The target is the bacterial bleomycin resistance protein.

Target sequence: MLRALVPMLRVPDVPATVAWYRDTLGFTAQYDGSDGWACLERDGIELMLSAFNAHEGDEATAFTGSLYLRCDDVDAWWDRLRDIAPVCHPIENFDYGMREFAVRDPNGFLLQFGQPVDDPPGTHER

Starting minibinder sequence: GEEERRKIRKKLVALRADLKNSKKSLANAIAKRKRLKADKGATGFQQNANERKYLFFKKKIKSLKKAIAKLERMLQ

The two are predicted to dock like this:
């Protein structure tokens, strides 16, 4: 039985990345990242951050995929993020049944937010 | 040459400092594991995060030792 999937992203500045996820996406940090490692959590979602391993030549991220975040109220997330994070694509309904948008984090990682089109509206006020 | 050896020595200073700090982080995770085991109020999140920290630094220490040994051999 698989128990969890917890991405670990290599980033040039772990404390700064922790601060962004805390302040922008409301994650709670278990560690501040000052020793080059941190674990972030929100709503049962976990994310690890680690510094580059300089002796192996790491100096840039090499992740070409995305982190897809299923959420209860994608419109509320869009309203929160549309003016404070770099938008990759604006919110729309896609023919595969998802209402979705995408932004980039401060290190260029692609973050997608999605909700099924036929999901009941959340409890947000918009 | 002498320039190359100077660059290797500078890198060794940085790696040895990183190794020292990583050993401290690992020791902290080991100690916290004991405290979390004894703490009836400890959450699964706290325990899992600490185990991930332990594994991360255990692996990093192994990698740093290997890199340091390689550079030391290059100076011989």
């Amino acid at each position: 039985m698989l128990r969890a999937l917890v991405p670990m992203l290599r980033v040039p500045d772990v404390p700064a990345t922790v601060a962004w996820y805390r302040d922008t996406l409301g994650f709670t940090a278990q560690y501040d990242g000052s020793d080059g490692w941190a674990c972030l959590e929100r709503d049962g979602i976990e994310l690890m951050l680690s510094a580059f391993n300089a002796h192996e030549g790491d100096e840039a991220t090499a992740f070409t995929g995305s982190l897809y975040l299923r959420c209860d109220d994608v419109d509320a997330w869009w309203d929160r993020l549309r003016d404070i994070a770099p938008v990759c694509h604006p919110i729309e309904n896609f023919d595969y049944g998802m209402r979705e948008f995408a932004v980039r984090d401060p290190n260029g990682f692609l973050l997608q937010f999605g909700q099924p089109v036929d999901d009941p509206p959340g409890t947000h006020e918009r | 040459g002498e320039e190359e050896r100077r660059k290797i020595r500078k890198k060794l200073v940085a790696l040895r400092a990183d190794l020292k700090n990583s050993k401290k982080s690992l020791a902290n995770a080991i100690a916290k594991r004991k405290r979390l085991k004894a703490d009836k109020g400890a959450t699964g999140f706290q325990q899992n995060a600490n185990e991930r920290k332990y594994l991360f630094f255990k692996k990093k220490i192994k990698s740093l030792k290997k890199a340091i040994a390689k550079l030391e051999r290059m100076l011989q």

All structures and effects described here come from comparing computed models, and none has been measured.

The first trial puts threonine in place of the binder's Ala67, a residue of its second helix that rests against target His55. The edit is predicted to impair binding. The variant cannot be placed reliably on the target, so its contacts are unknown, although a branched side chain may be too bulky here. The starting design remains the parent, the design on which the next edit is made.

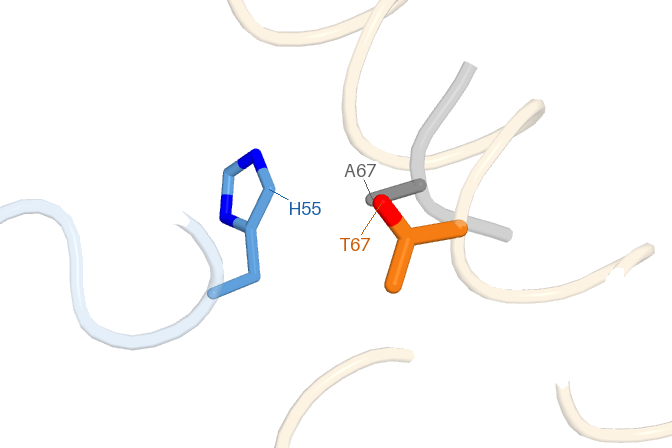
Threonine in place of Ala67 beside target His55, with the old side chain gray, the new one orange and the target blue. Throughout, dashed lines are the polar contacts of just the one model drawn; a bond that most other predictions lack is treated as absent in the text.

Trial 2 combines histidine in place of Phe45 with methionine in place of Ala49, both in the second helix. Phe45 lies against target Glu41 and Glu46, and Ala49 against target Cys39. The calculation disfavors the pair, and it is dropped. Again the binding arrangement is too uncertain to interpret, and either edit could be responsible.

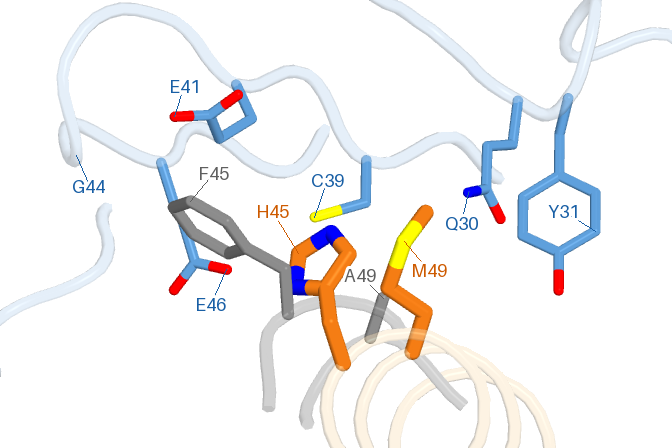
Histidine in place of Phe45 and methionine in place of Ala49, near target Cys39, Glu41 and Glu46.

Trial 3 has tyrosine in place of Leu15, which touches target His55 from the first helix. Predicted affinity rises. Tyrosine keeps that contact, while binder Lys60 also comes against His55 and binder Phe45 reaches target Leu40. A flat aromatic ring plausibly fits the histidine better than a branched aliphatic group does. This variant becomes the parent.

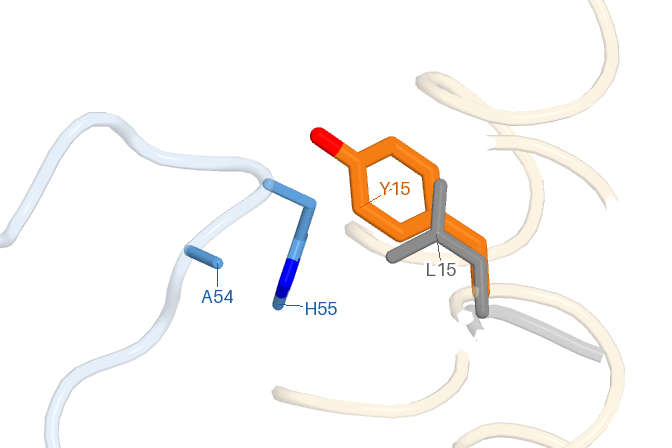
Tyrosine in place of Leu15, with target Ala54 and His55.

Trial 4 puts tyrosine in place of Arg52, a second-helix residue that lies along target Trp37 and Met48 and forms a salt bridge with target Glu46. Predicted binding is essentially unchanged, and arginine stays. Tyrosine preserves the packing, adds target Cys39 and donates a hydrogen bond to Glu46. Both side chains offer a long body with a polar tip, which may explain their equivalence.

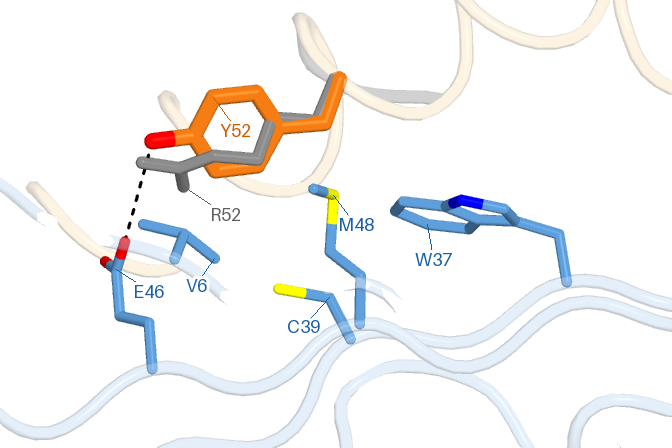
Tyrosine in place of Arg52, among target Trp37, Cys39, Glu46 and Met48.

In trial 5, asparagine stands in place of Ser25, which hydrogen-bonds from the first helix to target Asp35. The result is a predicted loss, so serine is retained. Asparagine leans on Asp35 and bonds to its backbone, while binder Phe57 loses contact with that aspartate. The larger amide may crowd a spot that the short hydroxyl can share.

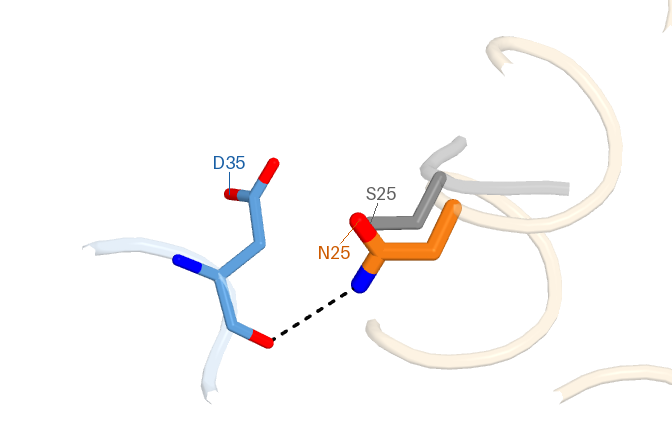
Asparagine in place of Ser25, beside target Asp35.

Trial 6 introduces tryptophan in place of Phe56, whose ring projects from the second helix onto target Met8, Trp37 and Ser50. The predicted effect is neutral, and the parent stands. Tryptophan holds these partners and extends to target Arg10 and Asn53. There appears to be room for a larger ring, but little reward for coverage alone.

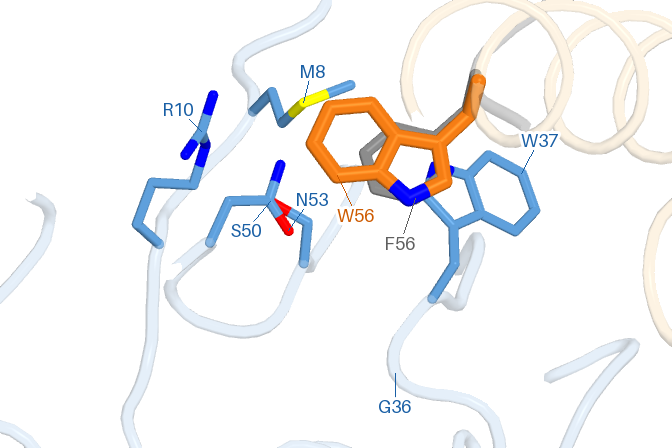
Tryptophan in place of Phe56, with target Met8, Arg10, Trp37, Ser50 and Asn53.

Trial 7 repeats tyrosine in place of Arg52 and adds histidine in place of Lys53. That lysine lies against target Tyr31 and Trp37 and pairs with the charge of target Asp35. Predicted affinity holds about level, and neither edit is adopted. The rings retain the packing, with tyrosine also meeting target Val6 and Cys39, and hydrogen bonds replace the salt bridges. Binder Asn50 loses its bond to Tyr31. Neutral donors seem able to serve these carboxylates, though gains and losses could be cancelling.

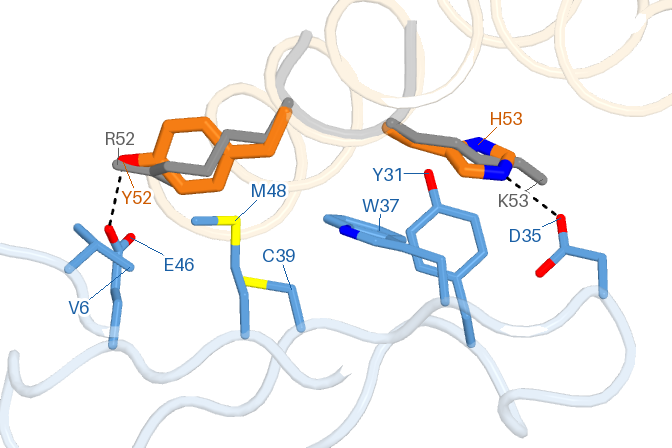
Tyrosine in place of Arg52 and histidine in place of Lys53, with target Tyr31, Asp35, Trp37 and Glu46.

Trial 8 returns to the ring that covers target Met8, Trp37 and Ser50, with tyrosine in place of Phe56. This edit is predicted to improve binding. The packing survives, and the added hydroxyl hydrogen-bonds to target Ser50 and Asn53. Binder Tyr15 also gains contact with target Ala54. Since tryptophan reaches Asn53 without such bonds and without benefit, the well-placed hydroxyl is the likely cause. Tyr56 is carried forward.

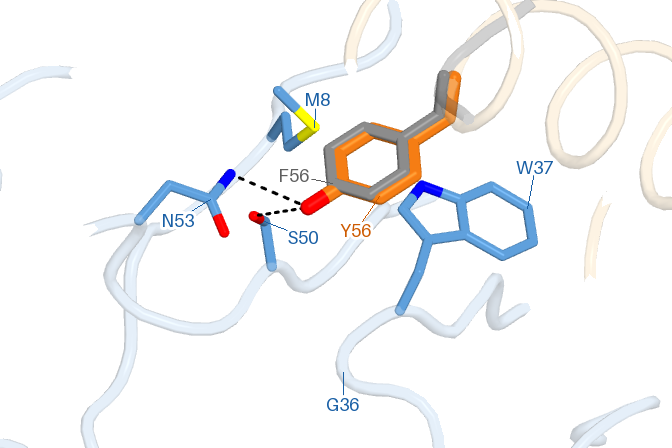
Tyrosine in place of Phe56, with target Met8, Trp37, Ser50 and Asn53.

Trial 9 alters both helices, with aspartate in place of Lys32 and arginine in place of Asn48. Lys32 only grazes target Gln30 and Tyr31, and Asn48 has no lasting partner on the target. Together the edits bring a predicted gain. Asp32 accepts a hydrogen bond from Tyr31, and Arg48 forms a salt bridge with target Glu46. Elsewhere in the binder, Arg52 gains target Cys39, Phe45 leaves Gln30, and Ser63 loses its bond to target Glu56. Either new polar pairing could account for the gain, and both edits enter the parent.

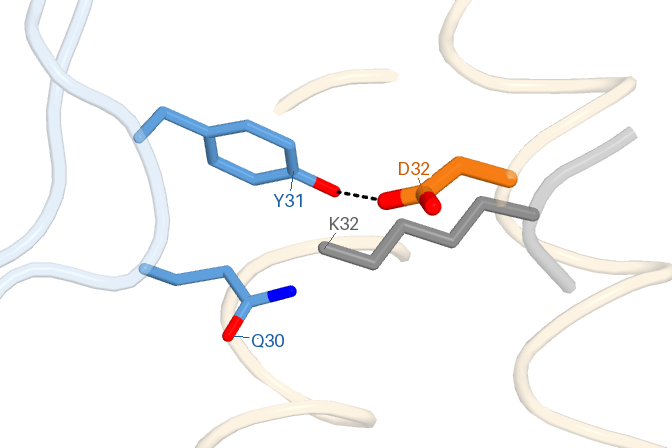
Aspartate in place of Lys32, near target Gln30 and Tyr31.

Trial 10 puts tryptophan in place of Tyr15, which now covers target Ala54 and His55. The calculation finds little difference, so tyrosine stays. Tryptophan touches His55 but gives up Ala54, while binder Ser63 regains its bond to target Glu56. The smaller ring apparently supplies as much useful surface as the larger.

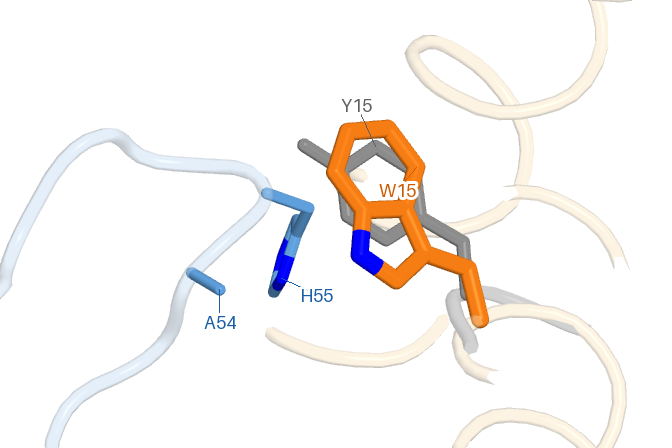
Tryptophan in place of Tyr15, with target Ala54 and His55.

In trial 11, lysine goes in place of Leu64, a second-helix neighbor of target His55. Predicted affinity falls, and the edit is set aside. Lysine still touches His55, but binder Lys60 no longer does. The binder's Tyr15 also leaves target Ala54, and its Tyr56 loses the bond to target Ser50. Compact, nonpolar leucine may seat this region in a way that a flexible, charged chain cannot.

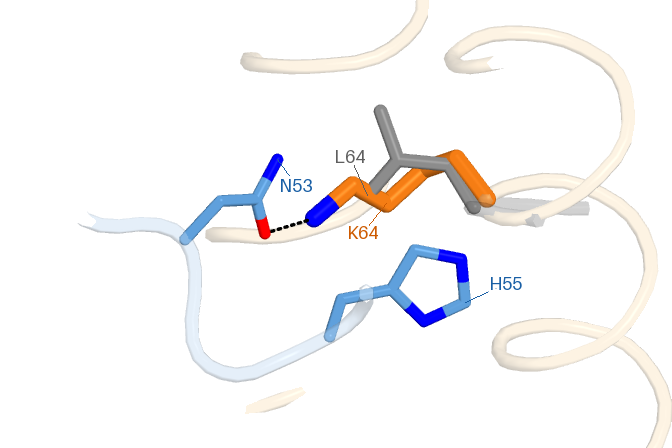
Lysine in place of Leu64, near target Asn53 and His55.

Trial 12 pairs phenylalanine in place of Tyr56 with asparagine in place of Phe57. Tyr56 bonds to target Ser50 and Asn53, while Phe57 rests on target Asp35 and Trp37. The predicted effect is negative, and the parent is kept. Phe56 retains the packing without the hydrogen bonds, and Asn57 makes no persistent contact. Trial 8 suggests that the missing hydroxyl contributes, but the cost of removing the neighboring ring is not isolated.

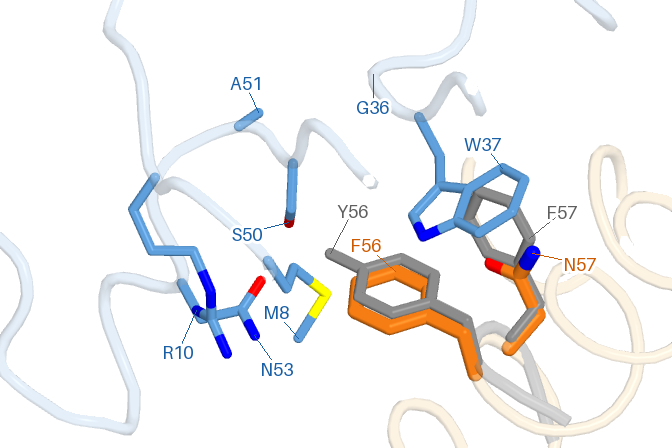
Phenylalanine in place of Tyr56 and asparagine in place of Phe57, with target Met8, Trp37, Ser50 and Asn53.

Trial 13 has alanine in place of Asn21 and lysine in place of Ala31, at first-helix positions that do not consistently engage the target. Predicted binding hardly moves, and neither edit is kept. The new side chains also stay out of the interface, which probably explains the indifference.

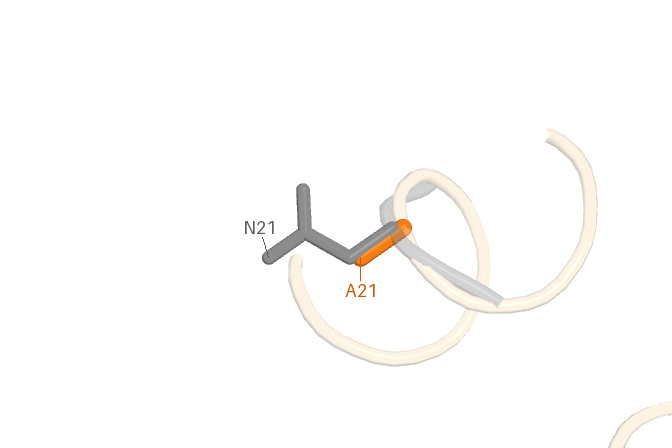
Alanine in place of Asn21, with no target residue near enough to show.

Trial 14 puts tyrosine in place of Phe57, the ring against target Asp35 and Trp37. There is no clear predicted gain or loss, and phenylalanine remains. Tyrosine keeps Trp37 and bonds to the backbone of Asp35, and binder Phe45 regains target Gln30. However, binder Tyr56 loses its bond to target Ser50 and binder Arg52 leaves target Cys39, so the new hydrogen bond may be paid for elsewhere.

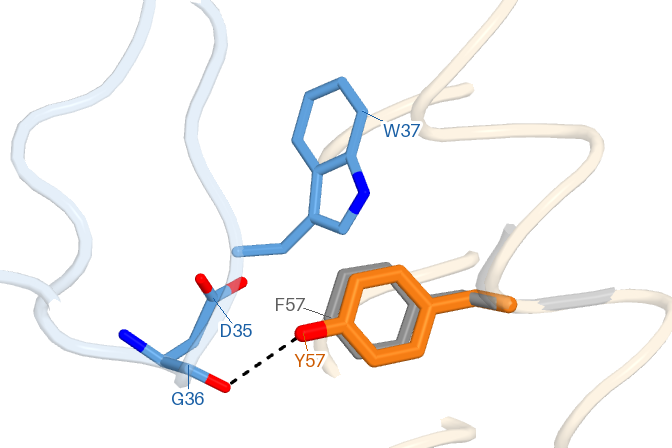
Tyrosine in place of Phe57, with target Asp35, Gly36 and Trp37.

Trial 15 introduces valine in place of Arg52, which in this parent spans target Val6, Trp37, Cys39 and Met48 and pairs with target Glu46. The predicted loss is large, and arginine is retained. Valine keeps only Trp37 and Met48. Nearby, binder Tyr56 loses target Met8 and its bond to target Ser50, and binder Phe57 loses target Asp35. Because uncharged tyrosine is tolerated at position 52, lost reach and polar bonding are likelier causes than lost charge alone.

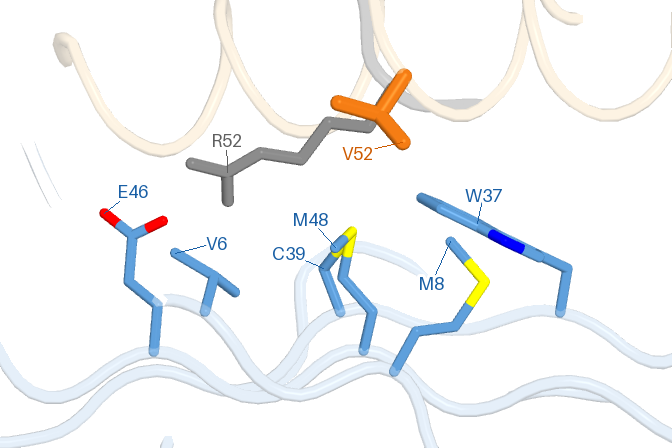
Valine in place of Arg52, among target Val6, Trp37, Cys39, Glu46 and Met48.

In trial 16, phenylalanine stands in place of Tyr15, over target Ala54 and His55. The calculation rates the two about equally, leaving the parent as it is. Phenylalanine keeps both contacts, although binder Ala67 slips away from His55. With all three aromatic residues performing alike, the advantage over leucine appears to lie in the ring itself.

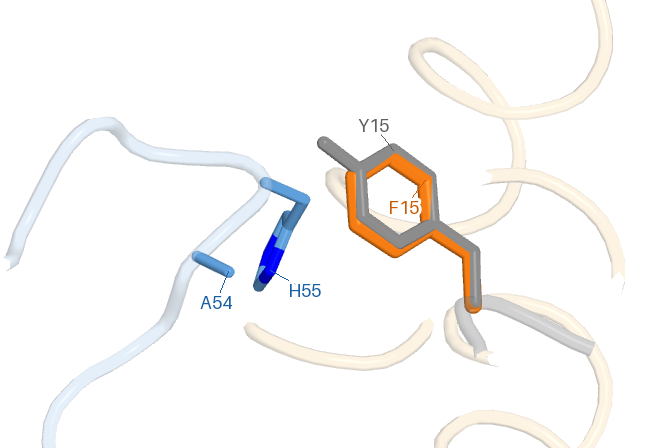
Phenylalanine in place of Tyr15, with target Ala54 and His55.

Trial 17 combines valine in place of Leu36 with glutamate in place of Ala49. Leu36 brushes target Gln30 from the first helix, and Ala49 sits against target Gln30 and Cys39. The pair is disfavored by the calculation and is not kept. Val36 remains peripheral, whereas Glu49 bonds to the Gln30 backbone and spreads onto target Tyr31 and Trp37, as binder Arg52 loses Cys39. Partly burying a charge may cost more than the added contacts return, although the valine cannot be excluded as a cause.

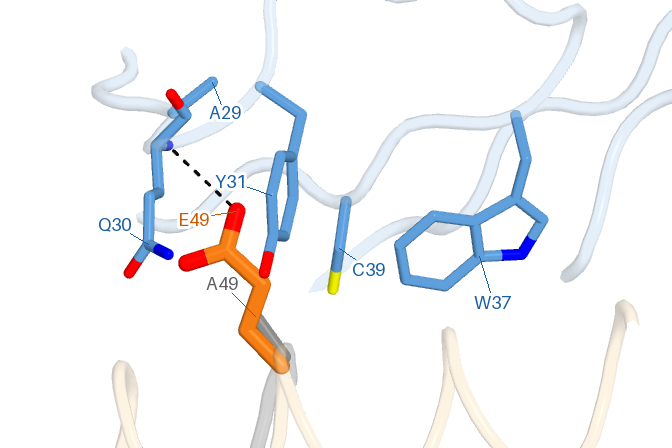
Glutamate in place of Ala49, with target Gln30, Tyr31, Trp37 and Cys39.

The best design of the series is the parent established in trial 9. It carries tyrosine in place of Leu15, aspartate in place of Lys32, arginine in place of Asn48 and tyrosine in place of Phe56. Its predicted binding is far better than that of the start, and its interface is modelled with confidence.

Final sequence: GEEERRKIRKKLVAYRADLKNSKKSLANAIADRKRLKADKGATGFQQRANERKYLYFKKKIKSLKKAIAKLERMLQ

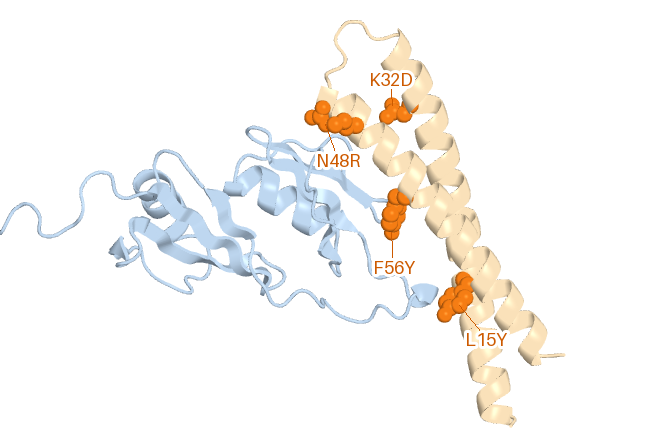
The whole final complex, with the target pale blue, the binder pale orange and the side chains that differ from the start as orange spheres.

Against this target, the predictions favor a helix laid across the strand surface around Trp37, with side chains that combine packing and polar bonding. Binder position 52 does best with a long residue whose tip reaches target Glu46, either arginine or tyrosine. Position 56 prefers tyrosine, bonded to target Ser50 and Asn53. Binder Lys53 and an aromatic ring at 57 complete the cover of Trp37 and Asp35. Around target His55, the calculation favors an aromatic residue at binder position 15, supported by Leu64 and Ala67. Binder Asp32 and Arg48, facing target Tyr31 and Glu46, are favored as a pair.

The predictions argue most strongly against shortening binder position 52 to valine, and also against lysine at 64, asparagine at 25 and threonine at 67. Enlarging the binder's Ala49, replacing its Phe45 or removing its ring at 57 is suspect, though the evidence comes only from paired edits. Larger rings and extra contacts do not by themselves raise predicted affinity, so an edit is best judged together with what its neighbors gain or lose.